The surface covered by this nanobody was made up of the target's N-terminal loop and the helical face beside it, a patch where charged side chains lay among exposed hydrophobic ones. The target was a type II toxin-antitoxin mRNA interferase toxin of the RelE/StbE family, from Methanomicrobiales.

Target sequence: MTKIEIKRDVERYLEKNLSIAEDIIDKIKKCLGEYLFVNINSCNKHELKGNCKGFWRLHVPHDHVVIYVIEGAEPNRYAAVLKIMTEKKYHNWLKSC

Starting nanobody (VHH) sequence: EVQLVESGGGVVQPGGSLRLSCAASGFFFSLYYMYWYRQAAGIERELIASITSGGSTRYADSVKGRFTISRDNSENTMYLQMNSLRAEDTGLYYCVKVNTLVDEPSEDEEDLHWGQGTLVTVSS

Computed backbone of the complex, before any changes:
């Protein structure tokens, strides 16, 4: 089981969107804490390409996406969640990659 | 901008009670595990109680049955109710935030944010 860092901007977004925050945090804990390095069907995770290589995305509930990176050194690698956005904003943001 | 402000420390006789408070700001309080540590003079800091984001608690054997950690997520506040106080409970009591989401508490200094502490003195 691995630790997860949540950047302050992501926390602020969730504080402003309390009705969806619990579901999103539960998905983050499962997919980035329990299953960070294992692909399971309920954790739609992919490393991004091009200029965004090294960033990963996870689909979370309520039509949202989180962007994360893998930090630390073996055996203590962990996810740092950098951004959260709607799926619409995510697809637009990808154009800058 | 993470701030942890402890209060409620003071002087109390053996067998007495105190309630410590930790006012938290600058982070999404309900997401994080929180700790109480204490430090007596000349001794290493001791983790005495922890509380998960969901309210599950653990205690050091030295305080189990006498101390109760709790939190009020709507008020961004953590508490330590200390009953049946003993001279060996004298020390500086710290509110501590875990900086990451974890399943197990971490003692890694990089993972912890410390308050300034509140002094508890148990003497007759």
């Amino acid at each position: 089981m691995t630790k997860i860092e949540i950047k302050r901007d992501v926390e602020r977004y969730l504080e402003k969107n309390l009705s969806i925050a619990e579901d999103i945090i539960d998905k983050i804990k499962k997919c980035l804490g329990e299953y960070l390095f294992v692909n399971i069907n309920s954790c739609n995770k992919h490393e991004l390409k091009g200029n965004c290589k090294g960033f990963w995305r996870l689909h979370v509930p309520h039509d949202h996406v989180v962007i994360y990176v893998i930090e630390g050194a073996e055996p203590n690698r962990y996810a740092a969640v950098l951004k959260i956005m709607t799926e619409k904003k995510y697809h637009n943001w990808l154009k800058s990659c | 901008e993470v701030q942890l402000v402890e209060s409620g420390g003071g002087v109390v006789q053996p067998g007495g009670s105190l309630r410590l408070s930790c006012a938290a700001s600058g982070f999404f309080f309900s997401l994080y595990y929180m700790y109480w540590y204490r430090q007596a003079a000349g001794i290493e800091r001791e983790l005495i109680a922890s509380i998960t984001s969901g309210g599950s608690t653990r205690y050091a054997d030295s305080v189990k049955g006498r101390f109760t950690i709790s939190r009020d997520n709507s008020e961004n506040t953590m508490y330590l109710q200390m009953n049946s106080l003993r001279a060996e409970d004298t020390g500086l009591y710290y509110c501590v935030k875990v900086n990451t989401l974890v399943d197990e508490p971490s003692e890694d200094e990089e993972d912890l944010h410390w308050g300034q502490g509140t002094l508890v003195t148990v003497s007759s």

Nothing here was measured: every structure was predicted by a model, and every effect rests on how that model scored the interface. Residues are numbered sequentially along each chain, without an antibody numbering scheme.

In the starting design, the binder's CDR1 lay against the helices, while its CDR3 ran along the N-terminal loop. Each trial made one mutation in the reference, meaning the best design up to that point, and was judged against it.

Trial 1 made the mutation L101Q in CDR3. The leucine had rested on target I6 and shared a backbone-to-backbone hydrogen bond with target I4. The change was computed to be strongly unfavorable, and the model could no longer place the binder with confidence. Glutamine has the same backbone groups, so the likely cause was a polar amide where I6 needed a hydrophobic partner.

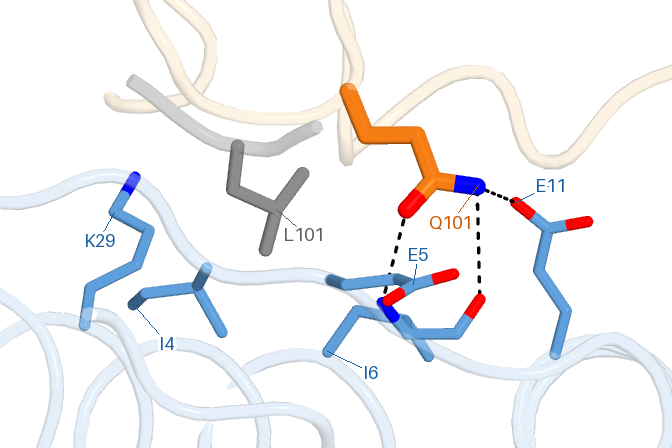
L101Q, with the old side chain in gray, the new one in orange, and target I4, E5, I6, E11 and K29 in blue. Here and below, any dashes link polar atoms that lie close in one sampled model; the text goes by what most predictions agree on, which may be fewer bonds.

Trial 2 introduced Y32E in CDR1, where the tyrosine had both leaned on target E11 and hydrogen-bonded to it. By the model, this variant was far less likely to bind. No dependable pose emerged, plausibly because the ring was gone and a negative charge now faced the target's own carboxylate.

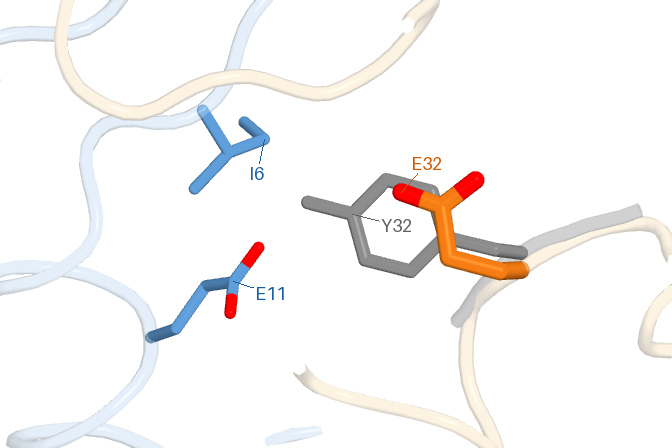
Y32E laid onto the reference pose, with target I6 and E11.

In trial 3, Y32L exchanged that same partner of target E11 for leucine. This was expected to reduce affinity sharply, and the binding mode was again uncertain. Since leucine is uncharged, repulsion could not be the whole story at this position; the tyrosine's hydroxyl, its ring or both seemed to be needed.

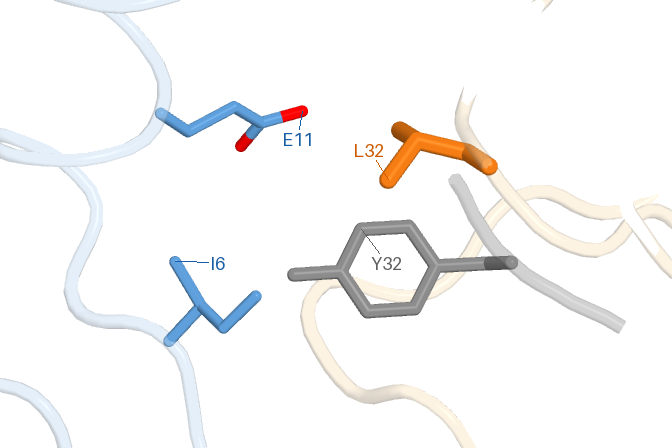
Y32L beside target I6 and E11.

Trial 4 tested L31M at a CDR1 leucine that sat against target I25. The score was about the same, and the reference was kept. Methionine reached target I6 and E11 as well as I25, while binder F28 lost its packing against E11. The longer chain may have redistributed contact without adding anything useful.

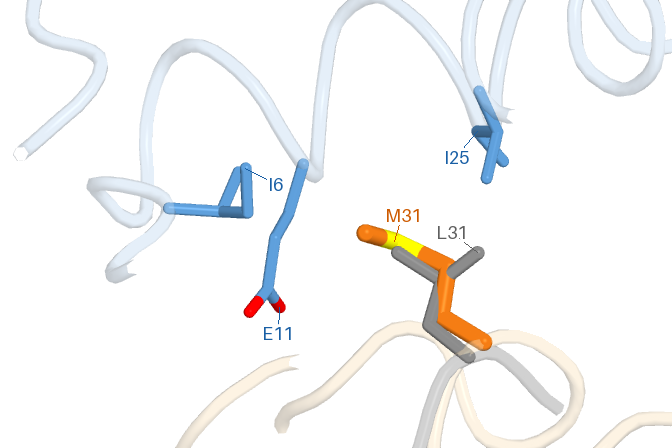
L31M among target I6, E11 and I25.

Trial 5 made D103I in CDR3, where the aspartate had touched target M1. Predicted affinity was essentially unchanged, and the mutation was not adopted. Isoleucine found no lasting contact with the target, which suggested that touching the very end of its chain was worth little.

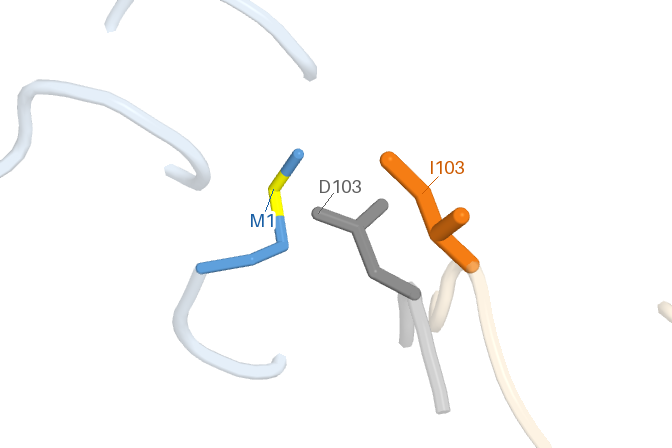
D103I near target M1.

Trial 6 introduced Y33M at a CDR1 tyrosine that had no steady contact with the target. The variant was far superior by the score and became the reference. Methionine made no steady contact either, so the contacts did not explain the gain. An effect on the shape of the binder's loops was possible but not shown.

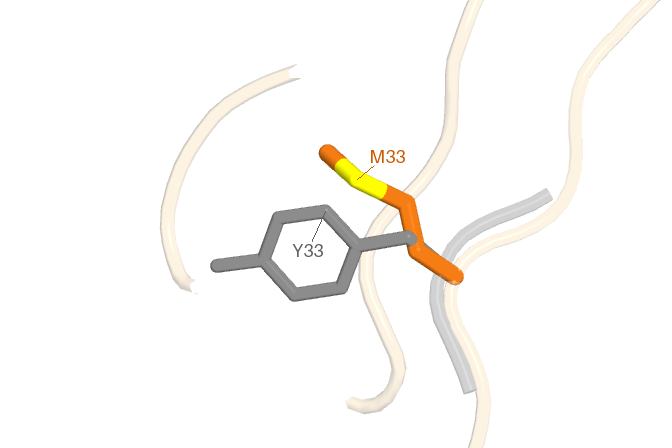
Y33M, with no target residue close enough to be drawn.

In trial 7, G26P replaced the CDR1 glycine whose backbone had hydrogen-bonded to target R8. A large loss of affinity was predicted, and the model settled on no reliable arrangement of the two chains. Proline restricts backbone angles and lacks an amide hydrogen, so it probably could not follow the path that glycine allowed.

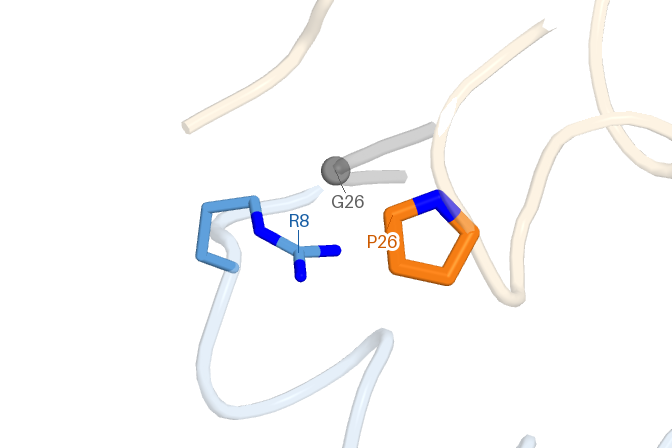
G26P laid onto the reference pose, with target R8.

Trial 8 made F28N in CDR1. The phenylalanine had nestled among target E11, L14, E15 and L18, with its backbone hydrogen-bonded to E11. The mutation was computed to be highly unfavorable and left the binder's position unresolved. A small polar side chain presumably could not cover the two helical leucines as the ring had.

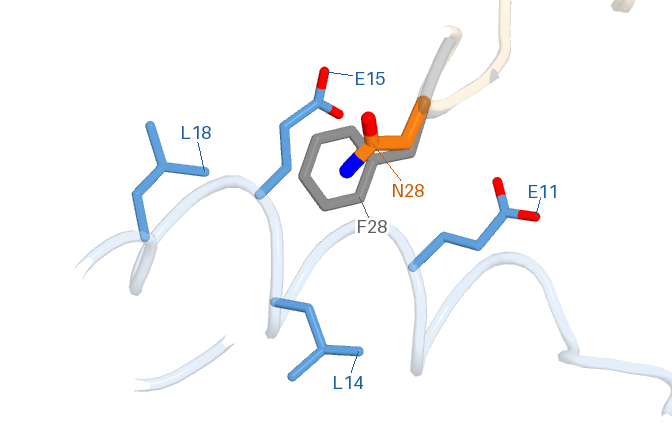
F28N laid onto the reference pose, with target E11, L14, E15 and L18.

Trial 9 moved to CDR2 with S53W, at a serine that had only grazed target K29. The result was far inferior by the score. Tryptophan brushed target E22, D26 and K29 without settling against any of them. A bulky aromatic group was probably a poor match for this charged stretch, although such faint contacts gave little to go on.

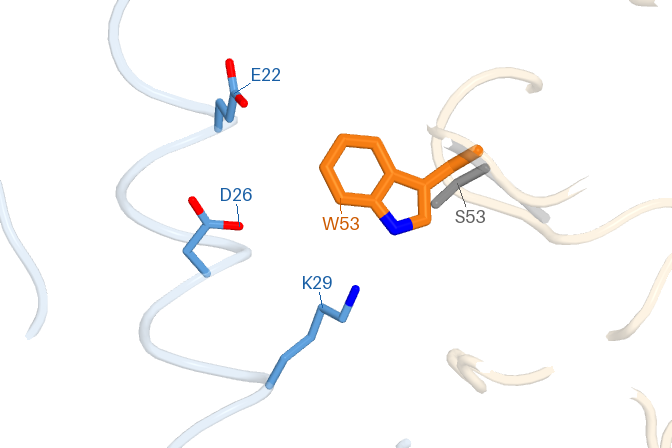
S53W facing target E22, D26 and K29.

Trial 10 tested L101F. In the reference, this CDR3 leucine touched target I6 and K29 and held the backbone hydrogen bond to target I4. The model rated the variant much less likely to bind. The pose shifted: phenylalanine lay against target K3, I4, E5 and Y78, the backbone bond was lost, and binder T100 gave up its contacts with K3, I4 and E5. New contacts from binder F28 and L31 did not compensate. The ring apparently did not fit the leucine's site and pushed the loop out of register.

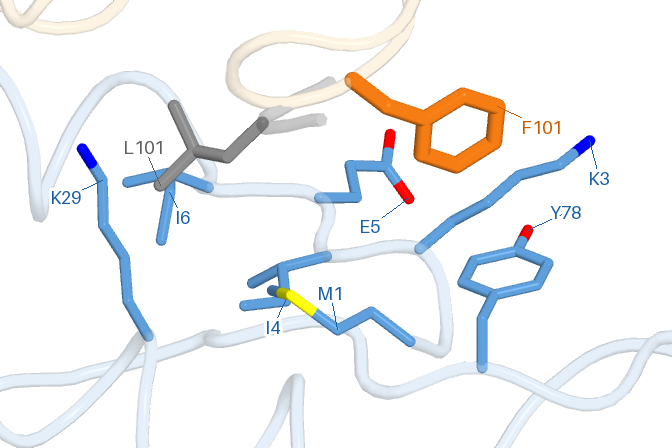
L101F with target M1, K3, I4, E5, I6, K29 and Y78.

In trial 11, E110D shortened a CDR3 glutamate that formed a salt bridge with target K3 in the reference. The mutation was expected to reduce affinity. Aspartate kept the charge but had no persistent target contact, most likely because it fell one methylene short of the lysine.

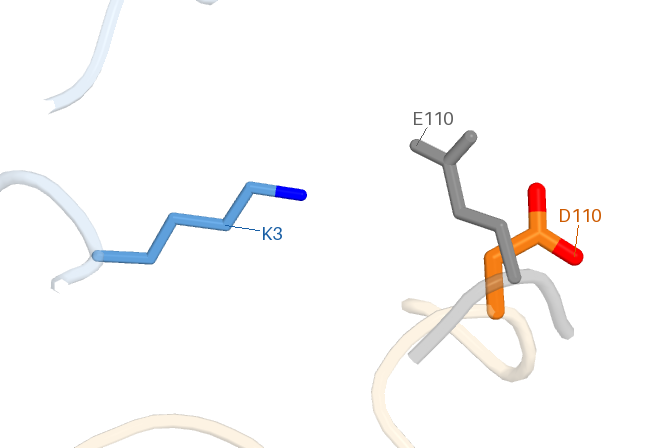
E110D near target K3.

Trial 12 made L31I, exchanging the CDR1 leucine on target I25 for its isomer. This was computed to be favorable, and the variant, now carrying Y33M and L31I, became the reference. Isoleucine still lay against I25, while binder F28 gained contact with target A21 and binder S53 formed a hydrogen bond to target K29. Branching nearer the backbone may have seated the binder more snugly on the helices than leucine or the flexible methionine did.

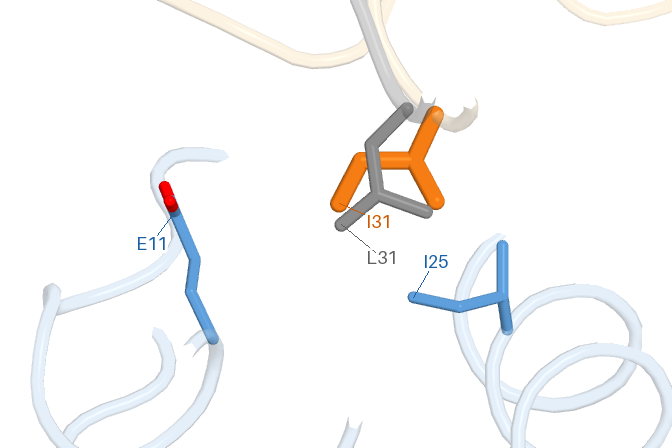
L31I beside target E11 and I25.

Trial 13 introduced F27H at a CDR1 phenylalanine that made only glancing contact with target E11 and E15. By the score, the variant was much inferior. Histidine just skimmed E15, binder F28 lost its backbone hydrogen bond to target E11, and binder T100 came off target I4, although binder E1 gained a salt bridge to target R8. The phenylalanine may therefore have supported the loop conformation that its neighbors relied on.

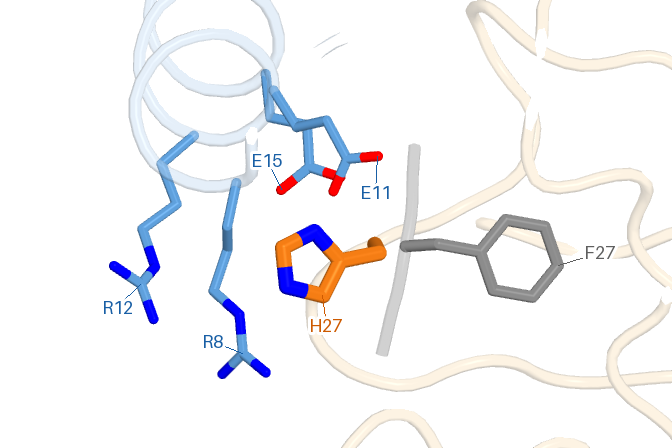
F27H with target R8, E11, R12 and E15.

Trial 14 tested L101V, trimming the CDR3 side chain that spanned target I6 and K29 beside the backbone bond to target I4. Binding became less likely, by the model. Valine kept that bond and the I6 contact but did not reach K29. Binder D103 left target M1 for a salt bridge with K29, and binder T100 traded its packing on I4 for a hydrogen bond to that residue's backbone. Valine seemed chemically suitable but too short to fill the site.

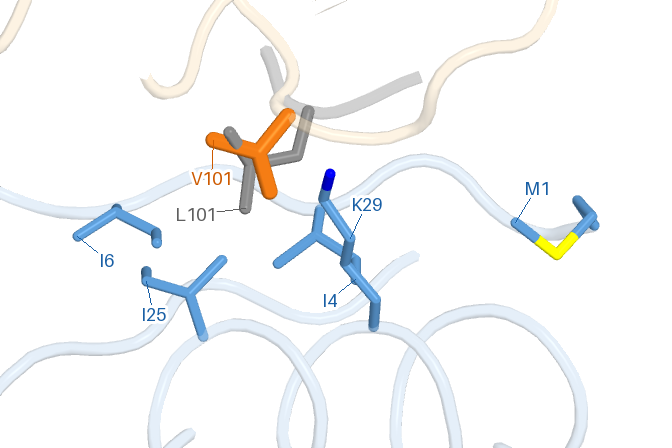
L101V with target M1, I4, I6, I25 and K29.

In trial 15, L101N put an amide in place of the same leucine, the partner of target I4, I6 and K29. It was expected to reduce affinity greatly, and no trustworthy pose was obtained. Asparagine is close to leucine in size, so this result, like that for glutamine, pointed to polarity as the problem.

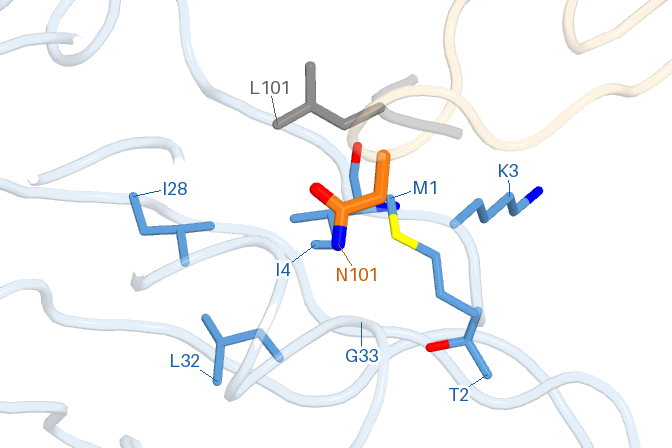
L101N laid onto the reference pose, with target residues including M1, K3, I4, I28 and L32.

Trial 16 made T100I in CDR3, where threonine had lain along target K3, I4 and E5. The computed effect was strongly unfavorable. Isoleucine touched the same three residues, so the contacts did not account for the loss. One possibility was that a bulkier beta-branched side chain without a hydroxyl sat awkwardly against the target loop.

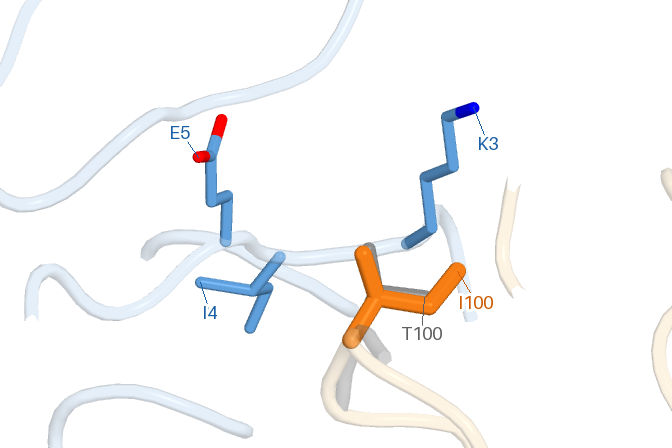
T100I along target K3, I4 and E5.

Trial 17 made T100F, again replacing the threonine on target K3, I4 and E5. This mutation was expected to enhance affinity, and it joined Y33M and L31I in the reference. Phenylalanine kept all three contacts and added target Y78, on a strand, while binder L101 gained target I25. Given the isoleucine result, hydrophobicity alone was an unlikely explanation; a flat ring long enough to meet the tyrosine fitted better.

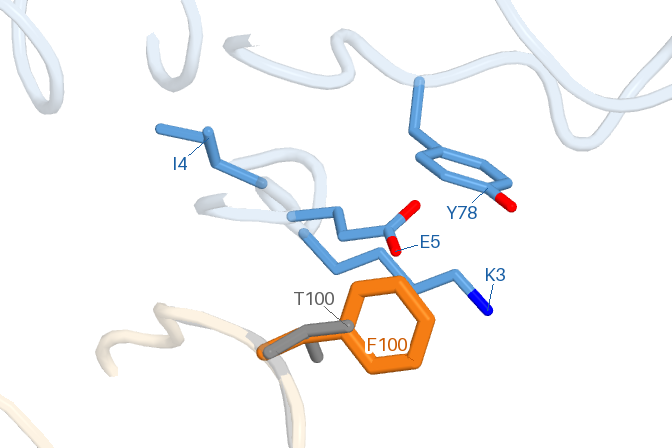
T100F with target K3, I4, E5 and Y78.

Trial 18 introduced F100N, removing the ring that covered target K3, I4, E5 and Y78. The variant was far less likely to bind, according to the model. Asparagine touched K3 and hydrogen-bonded to the I4 backbone but lost E5 and Y78. Nearby, binder L101 and V102 picked up target I4, and V102 replaced binder D103 on target M1. The new hydrogen bond apparently could not repay the lost aromatic packing.

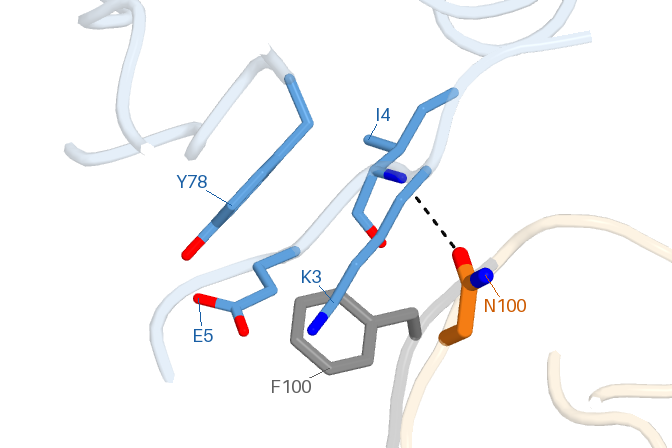
F100N with target K3, I4, E5 and Y78.

Trial 19 tested Y32N at the CDR1 tyrosine that lay on target E11 and hydrogen-bonded to it. The mutation was computed to be very unfavorable. Asparagine hardly reached E11, which suggested that a hydrogen-bonding group helped here only on a side chain long enough to deliver it.

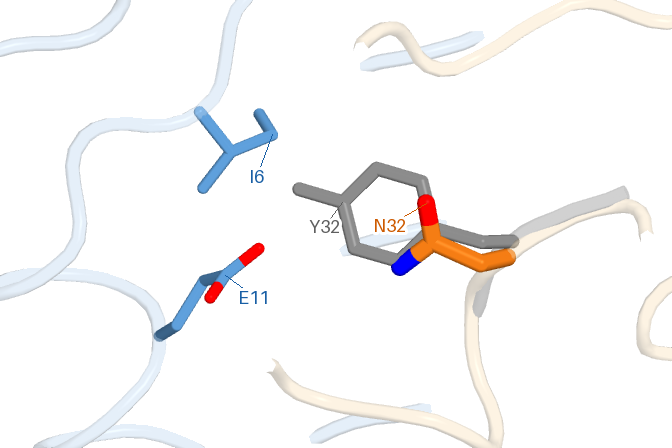
Y32N beside target I6 and E11.

The best design overall was the reference from trial 17, carrying L31I, Y33M and T100F. It was far superior to the starting design by the score, and its interface was predicted with confidence.

Final nanobody sequence: EVQLVESGGGVVQPGGSLRLSCAASGFFFSIYMMYWYRQAAGIERELIASITSGGSTRYADSVKGRFTISRDNSENTMYLQMNSLRAEDTGLYYCVKVNFLVDEPSEDEEDLHWGQGTLVTVSS

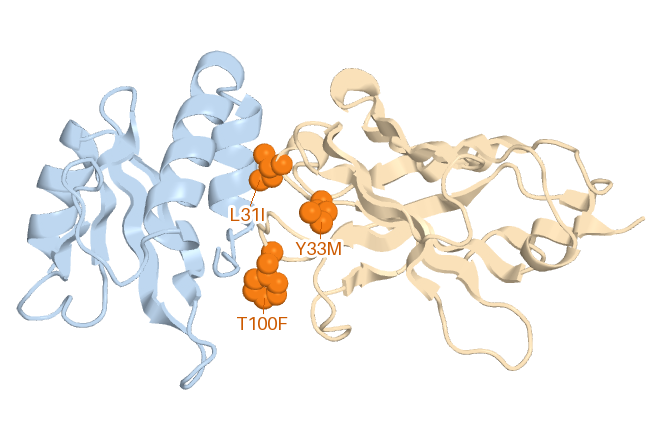
The whole final complex, with the target in pale blue, the binder in pale orange and the side chains that differ from the start as orange spheres.

On the target's helical face, the predictions favored a CDR1 with phenylalanine at 28 over target L14, L18 and A21, and tyrosine at 32 to reach target E11. Against target I25, isoleucine at binder position 31 was preferred to leucine, which methionine had only matched. Glycine at 26, phenylalanine at 27 and methionine at 33 were also favored in the binder, though the latter two made little or no target contact and may have acted through loop shape. In CDR2, a small polar serine at 53 suited the area around target K29 far better than tryptophan.

Along the target's N-terminal loop, the predictions favored an aromatic ring at binder position 100, extending to target Y78, and leucine at 101, with its backbone paired to target I4 and its side chain against I6, I25 and K29. Acidic residues within reach of target K3 also appeared useful: glutamate was preferred to aspartate at binder position 110, although D111 held the salt bridge in the final design. Binder position 103 tolerated the one change tried. The changes to avoid, by the model, were polar side chains at binder positions 27, 28 and 101, proline at 26, shorter or acidic replacements at 32, isoleucine or asparagine at 100, and a hydrophobic residue at 101 that was either larger or smaller than leucine.